# Side-chain requirements at the interface between a minibinder and a sensor histidine kinase

## The starting design and its site

The starting design is a 64-residue minibinder that lays its first and second helices against a largely helical surface of its target, a sensor histidine kinase from Actinomycetes. Every structure and outcome described here is computed, and none rests on a measurement.

The target sequence, which may represent a single domain, is: VDLVDETIAEVRATVRKLRNTDPADSADLHDSIRAEVRTAGELLGFAPRLHVAGDLANVPRKHADDARAALREALSNVVRHSGATNVQIDVRRDEKHLLLRVADNGCGIPSGVTQRGLRHLAERAKSASGDFRVVSSPNGTTLTWSVPV

The starting binder sequence is: SFDEEDLEAIIRNARRRVESLPNPEDYQRWKDLVLRFFGGNLSPEAKERFEEAAEEIIAEKLAQ

The predicted pose of the binder on its target:
Amino acid sequence: VDLVDETIAEVRATVRKLRNTDPADSADLHDSIRAEVRTAGELLGFAPRLHVAGDLANVPRKHADDARAALREALSNVVRHSGATNVQIDVRRDEKHLLLRVADNGCGIPSGVTQRGLRHLAERAKSASGDFRVVSSPNGTTLTWSVPV
Amino acid sequence: SFDEEDLEAIIRNARRRVESLPNPEDYQRWKDLVLRFFGGNLSPEAKERFEEAAEEIIAEKLAQ
Repeated sequence: VDLVDETIAEVRATVRKLRNTDPADSADLHDSIRAEVRTAGELLGFAPRLHVAGDLANVPRKHADDARAALREALSNVVRHSGATNVQIDVRRDEKHLLLRVADNGCGIPSGVTQRGLRHLAERAKSASGDFRVVSSPNGTTLTWSVPV
Repeated sequence: SFDEEDLEAIIRNARRRVESLPNPEDYQRWKDLVLRFFGGNLSPEAKERFEEAAEEIIAEKLAQ
């Protein structure tokens, strides 16, 4: 068992070297998004719909890190808010912006719930000259996050 | 890091999900997935509380 775990780690390291890519700073953003969405689907009990438009390769590490944090927080909220039967995730990269939209058809964020993670994302987006919005109602929640790139 | 309301939401979702899982083998896998997904945001005390609550939920389900 311990030997198998070590072997798996060695295989992953070898594959990374053979690809000759930097997993933290290059095409990994798209893969990270897919992995996060898959994990959320397992937690939700259904597969979210994921649409990616534009090329996510070569997104600067800071923007990629911010996007991953925003996605994780958005998915975290979806998973914690039971009742959703559908989740749509849109990621778009164009010449000037990286945009993330996460929408669910659940019951919305309960009133009185403290949303520290959402406030932190809003502060980070503002400091990066980006935008952050959350619209919540009994019919669902939509989170939109963007930063210039 | 998550506060008390976040932990309560996670536990509430755990109860709902375990009730919907058809195979007992899936209960432990799901619990482990929650810990991996949320664990960076949970204090050691919060993790312990989640594990205790999850084990109670699983035991209740298995007793059915």

At the binder's N-terminal end, F2, D6, A9 and I10 gather around target R80, with which D6 forms a salt bridge, while D3 pairs with target R116. Further along helix 1, binder N13 hydrogen-bonds to the backbone of target V79. Binder R17 does the same with target E42 and L43 and lies against target L44 and G45.

Helix 2 presents a more hydrophobic face. Binder W30, L33, V34 and F37 surround target L43, and binder R29 pairs with target E42. F37 also reaches target T39, R72, L75 and S76, and its neighbour F38 rests on target S76, V79 and R80.

All mutations are in the binder. Each variant is made from, and compared with, the running best, which is initially the starting design.

## The edge of helix 1 and the aromatic pair of helix 2

After R16Q, the binder is predicted to hold on to the target about as tightly as the running best does. Neither arginine nor glutamine makes a lasting contact from this helix 1 position, so the charge appears dispensable in this setting. Binder R17 loses its contact with target L44 at no evident cost. The mutation is not kept.

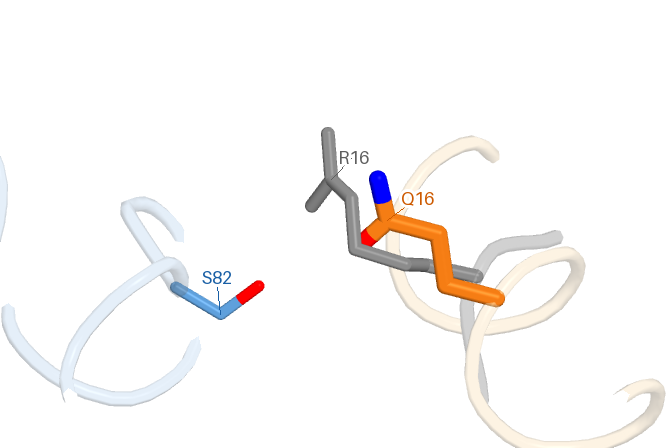
R16Q is shown near target S82, with the old side chain in gray, the new one in orange and the target in blue, as in all close-ups. Only one of the repeated predictions is pictured each time, with dashes for its possible hydrogen bonds; the text goes by what most predictions agree on, which may be fewer bonds.

After D3T and F37E together, the predicted affinity is far lower, and the binder can no longer be placed reliably on the target. Threonine lacks the charge that paired D3 with target R116, and glutamate puts a carboxylate where a ring lay against target L43 and L75. Burying that charge is a plausible cause, although the two mutations are not tested separately. Both are discarded.

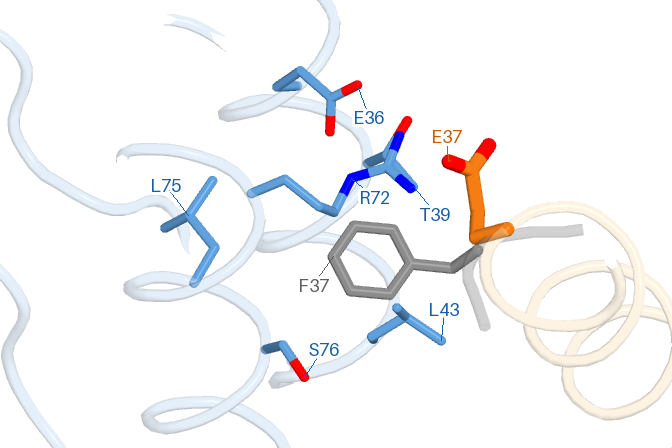
F37E is overlaid on the earlier design's pose, among target E36, T39, L43, R72, L75 and S76.

Combining V34I with F38W is predicted to reduce binding. Both enlarge side chains that already touch the target, V34 at target L43 and F38 at target S76, V79 and R80. There may be too little room for the extra bulk, but the variant yields no dependable binding geometry in which to check this, and the starting design stands.

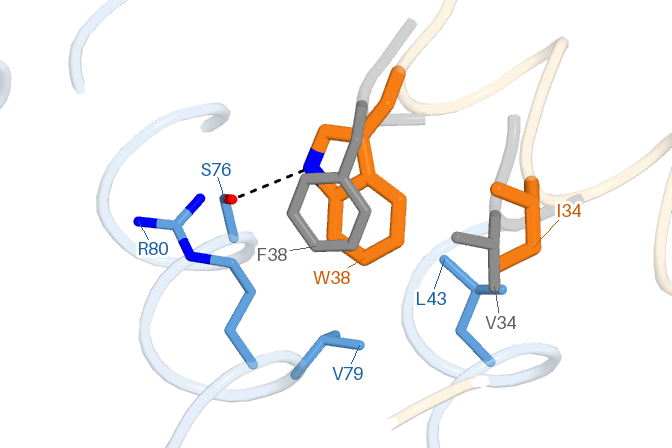
F38W and V34I are shown with target L43, S76, V79 and R80.

With F37Y, the modelled binder grips the target more tightly than the running best does. Tyrosine preserves the packing against target T39, L43, R72 and S76 and the backbone hydrogen bond to R72, and its hydroxyl adds a hydrogen bond to target E36. Contact with target L75 lapses, as do those of binder D3 with target R116 and binder A9 with target R80. The site seems to suit a ring whose tip can meet its polar rim. This variant becomes the running best.

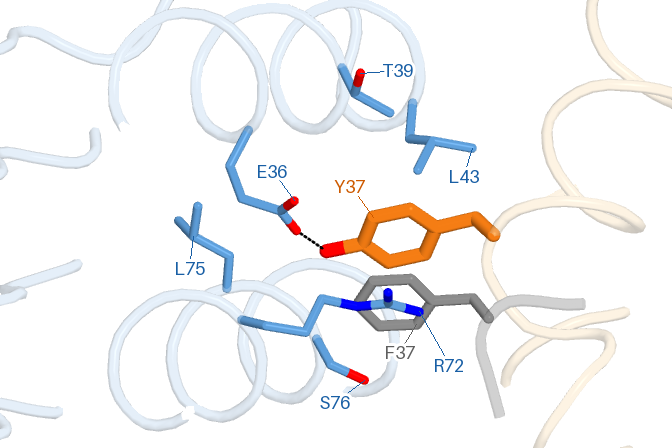
F37Y is shown among target E36, T39, L43, R72, L75 and S76.

After Y37D, the computed affinity is much lower, and no credible arrangement of the complex emerges. Aspartate is polar, like the tyrosine hydroxyl, but it is short, charged and presumably unable to cover target T39 and L43 as the ring does. Tyrosine stays.

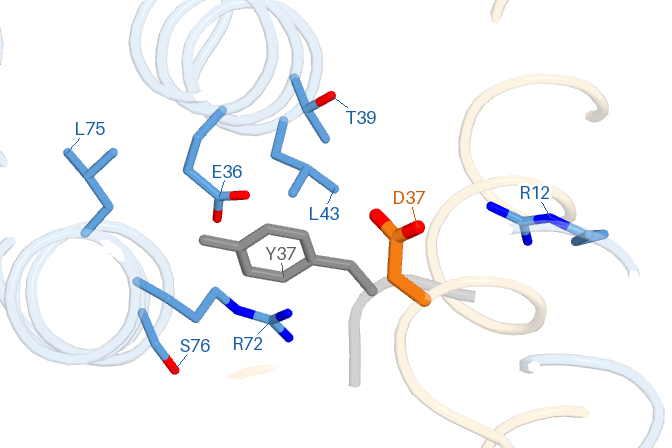
Y37D is superimposed on the earlier pose, with target residues including E36, T39, L43 and R72.

## The surface around target L43

For R17F with F38A, the prediction is a large loss of binding, with the binder's position left uncertain. Phenylalanine cannot supply the hydrogen bonds that R17 donates to the backbone of target E42 and L43, and alanine removes the ring that covered target V79 and R80. Either loss could be responsible, and neither mutation is retained.

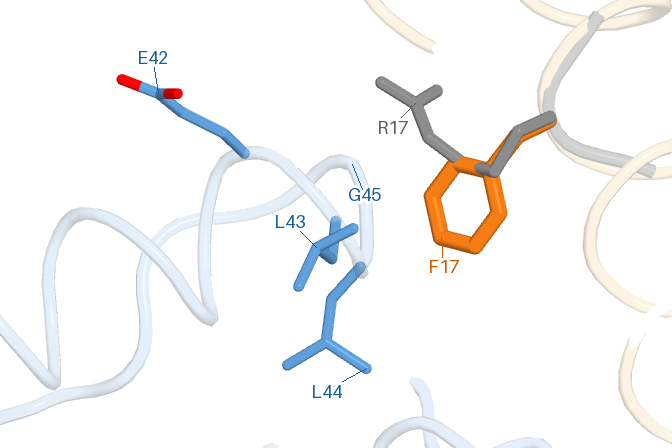
R17F is laid onto the earlier pose beside target E42, L43, L44 and G45.

After W30F, the binder is expected to hold the target far more tightly than the running best does. Both rings lie against target L43, so the visible differences are elsewhere. Binder N13 and R16 gain hydrogen bonds to the backbone of target L43 and L44, respectively, and binder R17 now leans on L43, while binder V34 loses its hold on it. One inference is that the smaller ring lets helix 1 settle closer than the bulky indole allowed. W30F is carried forward with F37Y.

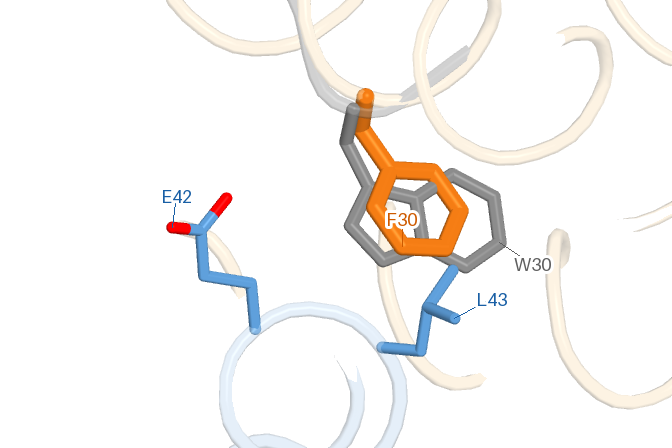
W30F is shown next to target E42 and L43.

After R17S, the predicted affinity falls sharply, and the complex has no well-defined geometry. Arginine hydrogen-bonds to the backbone of target E42 and stretches along target L43, L44 and G45, where a helix gives way to a loop. Carbonyls exposed at the end of a helix are good partners for a guanidinium group, and serine is probably too short to reach them. R17 is retained.

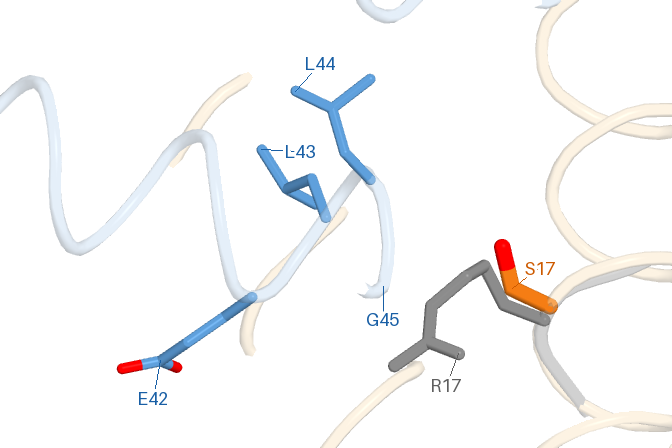
R17S is placed on the earlier pose, with target E42, L43, L44 and G45.

## Helix 1 and the N-terminal loop

I10W is predicted to reduce binding greatly. Tryptophan keeps the isoleucine's contact with target R80 and adds target V79, and binder F38 gains contact with target L43 and R72. However, binder F2 leaves target R80, and the hydrogen bonds from binder D6 to target H81 and from binder N13 to target L43 disappear. The large ring seems to gain its packing by displacing its neighbours, and it is not adopted.

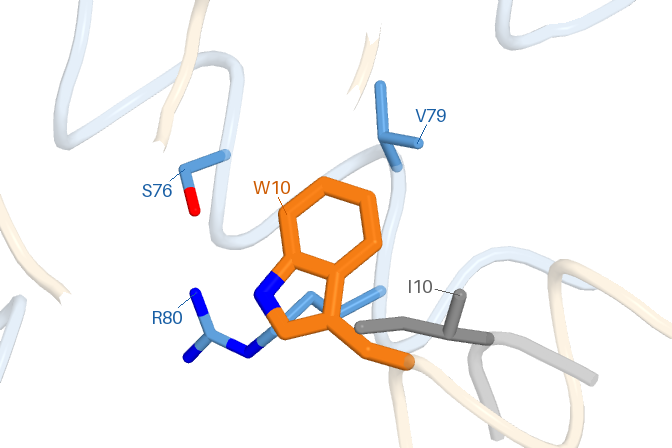
I10W is shown with target S76, V79 and R80.

After N13W, the modelled binder holds on far more loosely than the running best does. The small amide's hydrogen bond to the backbone of target L43 gives way to packing on target L43 and V79 and a bond to the V79 backbone. Binder D3 regains target R116, but binder R16 loses its bond to target L44, and binder R17 exchanges packing for a hydrogen bond at target L43. Bulk here may undo the seating of helix 1 that accompanied W30F, and asparagine stays.

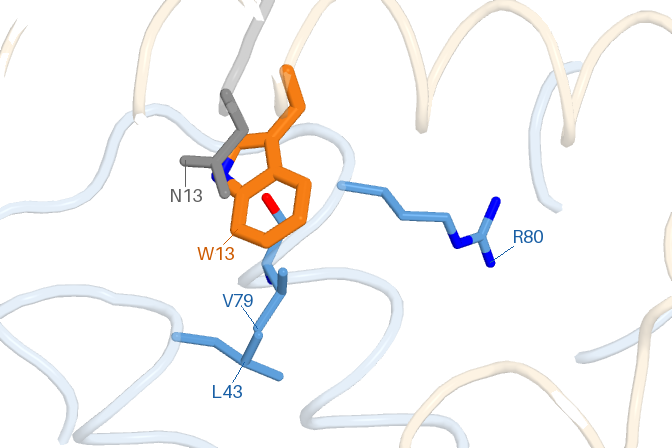
N13W is shown with target L43, V79 and R80.

With D3S and A9G together, the computed affinity is higher. D3 has no stable partner in the running best, whereas S3 hydrogen-bonds to the backbone of target G112 and, through its own backbone, to target T114. Position 9 only grazes target R80 before and after. Binder E5 gains packing on target G112, and binder D6 on target H81 and V113, although binder S1 loses a hydrogen bond to target R116. The N-terminal end appears to fit the target loop more closely, but the credit cannot be divided between the mutations. Both enter the running best.

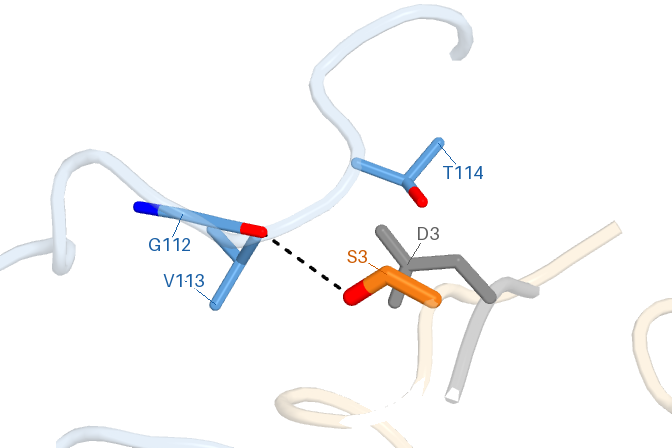
D3S is shown beside target G112, V113 and T114.

## The hydrophobic centre and the flanking target loop

The prediction for V34I with Y37D is much weaker binding, without a trustworthy placement of the binder. V34 now only brushes target L43, whereas Y37 lies against target T39, L43, R72 and S76. Since Y37D alone was strongly unfavourable in an earlier background, it is probably sufficient to explain the result. The pair is dropped.

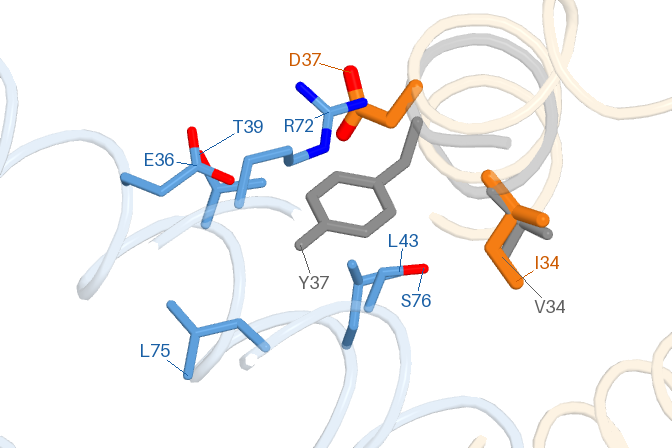
Y37D and V34I are overlaid on the earlier pose, among target E36, T39, L43, R72, L75 and S76.

After I10A, the binder's predicted hold is far looser than that of the running best. Alanine no longer reaches target R80, and binder S3 and E5 lose contacts with the target loop around G112. Taken with I10W, this suggests that position 10 needs an intermediate size, enough to meet the aliphatic stem of R80 without displacing nearby residues. Isoleucine is kept.

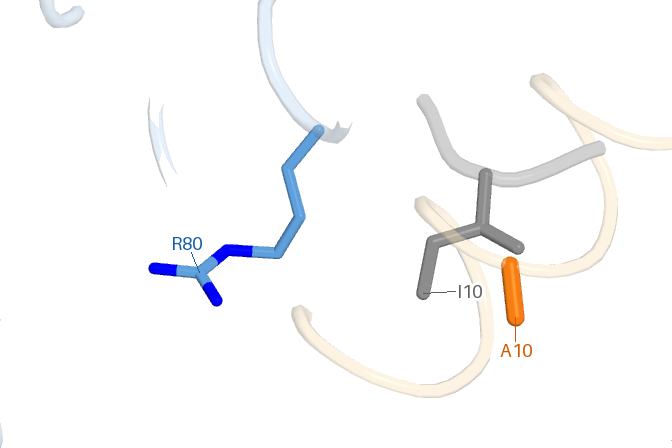
I10A is shown with target R80.

After E5H, the expected affinity is essentially the same. Glutamate lies along target P110, G112 and V113, while histidine touches only P110. Binder S3 loses its hydrogen bonds to the loop, and binder D6 trades packing on target V113 for target R80. These loop contacts therefore seem replaceable, which cautions against attributing the earlier gain to the S3 bonds alone. The running best is unchanged.

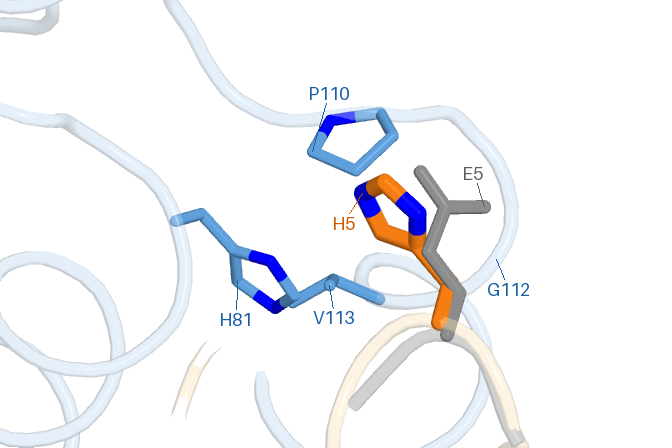
E5H is shown with target H81, P110, G112 and V113.

Y37L is predicted to weaken binding severely, leaving the binder without a reliable docked position. Leucine is hydrophobic, but it is shorter than tyrosine and branched, and probably cannot span the surface from target T39 and L43 to R72 and S76 as a flat ring does. It is not carried forward.

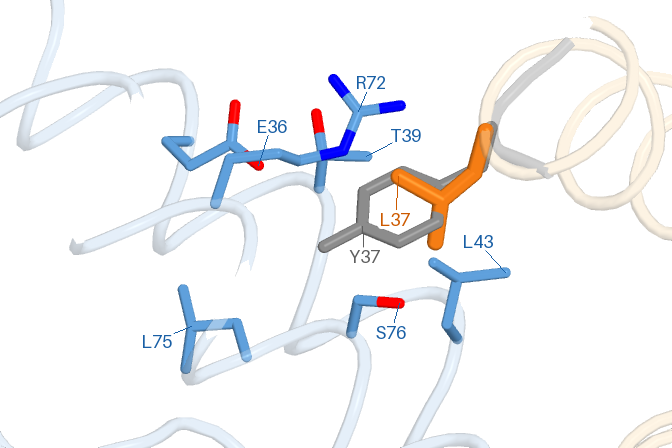
Y37L is superimposed on the earlier pose, among target E36, T39, L43, R72, L75 and S76.

With N13M and Y37D, the modelled binder holds the target much more loosely than the running best does. M13 touches target V79 but gives up the hydrogen bond to target L43, and binder R16 and R17 lose their contacts with target L44. D37 still meets target L43 and forms a salt bridge with target R72, yet no longer covers target T39 or S76. The new ion pair apparently cannot repay the combined losses, and both mutations are set aside.

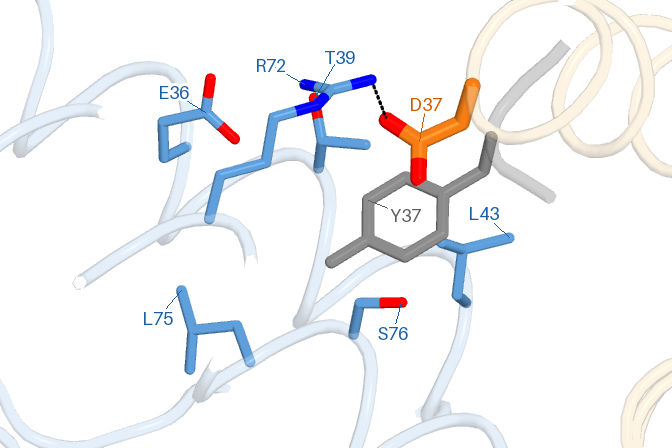
Y37D is shown among target E36, T39, L43, R72, L75 and S76.

After F30L, the computed affinity is about the same. Phenylalanine rests on target L43, whereas leucine merely skims target E42. That this packing can be spared suggests that the benefit of W30F comes mainly from removing the indole. F30 remains in the running best.

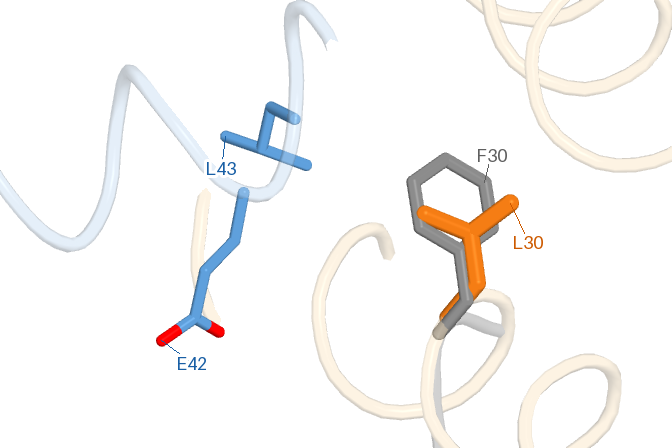
F30L is shown next to target E42 and L43.

E5Q is predicted to make little difference to binding. Glutamine keeps the packing against target P110, G112 and V113 and adds a hydrogen bond to the G112 backbone, while binder Y37 gains one to target R72. The contacts do not explain why these additions bring no benefit. As with histidine, the negative charge seems unnecessary, and the mutation is not taken up.

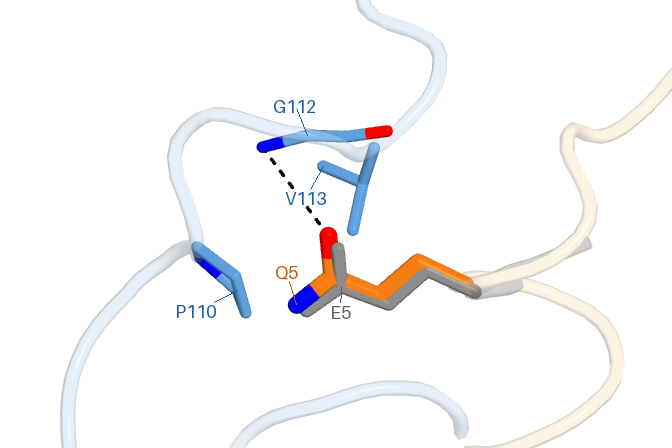
E5Q is shown beside target P110, G112 and V113.

After Y37M, the binder is predicted to hold on far more loosely than the running best does. Methionine reaches target L43, L75 and S76, but it loses target T39, which binder L33 now touches, and both the packing and the backbone hydrogen bond at target R72. A flexible hydrophobic chain appears to be a poor substitute for a rigid ring, in agreement with Y37L. Tyrosine is retained.

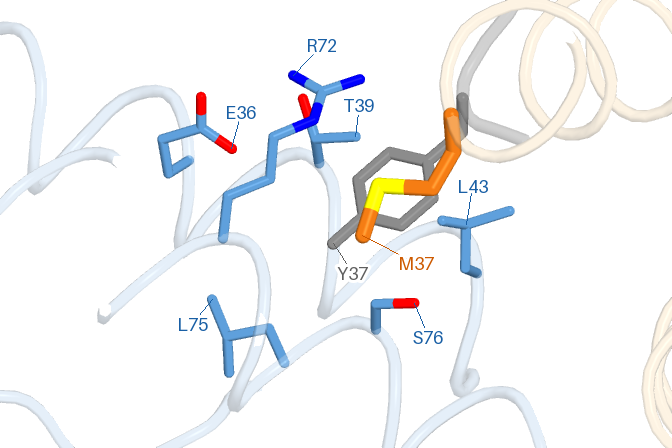
Y37M is shown among target E36, T39, L43, R72, L75 and S76.

## The interface as a whole

The best design overall carries D3S, A9G, W30F and F37Y. It is predicted to bind far better than the starting design, and its interface is modelled with confidence.

Its sequence is: SFSEEDLEGIIRNARRRVESLPNPEDYQRFKDLVLRYFGGNLSPEAKERFEEAAEEIIAEKLAQ

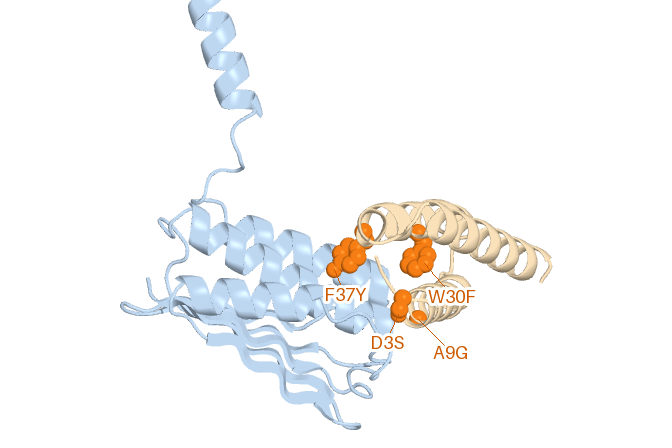
The final complex is shown with the target in pale blue, the binder in pale orange and the side chains that differ from the start as orange spheres.

The predictions favour an aromatic ring at binder position 37, spanning target T39, L43, R72 and S76. Tyrosine does best, although its hydrogen bond to target E36 is absent from the final complex and may not be the whole reason. Acidic and aliphatic replacements are best avoided there. Position 30, beside target L43, favours phenylalanine or leucine over tryptophan. Keeping F38 against target V79 and R80 seems prudent, though it is changed only alongside other mutations.

On helix 1, the predictions favour the medium-sized hydrophobic I10 against target R80, the small polar N13 at the backbone of target L43, and the long hydrogen-bond donor R17 at the end of that target helix. Tryptophan at 10 or 13 is strongly disfavoured, as is shortening the side chain at 10 or 17. Toward the N-terminus, the small residues S3 and G9 are favoured as a pair, while position 5 accepts glutamate, glutamine or histidine. Across this surface, predicted binding benefits from side chains sized to their sites, and extra contacts obtained through added bulk do not improve it.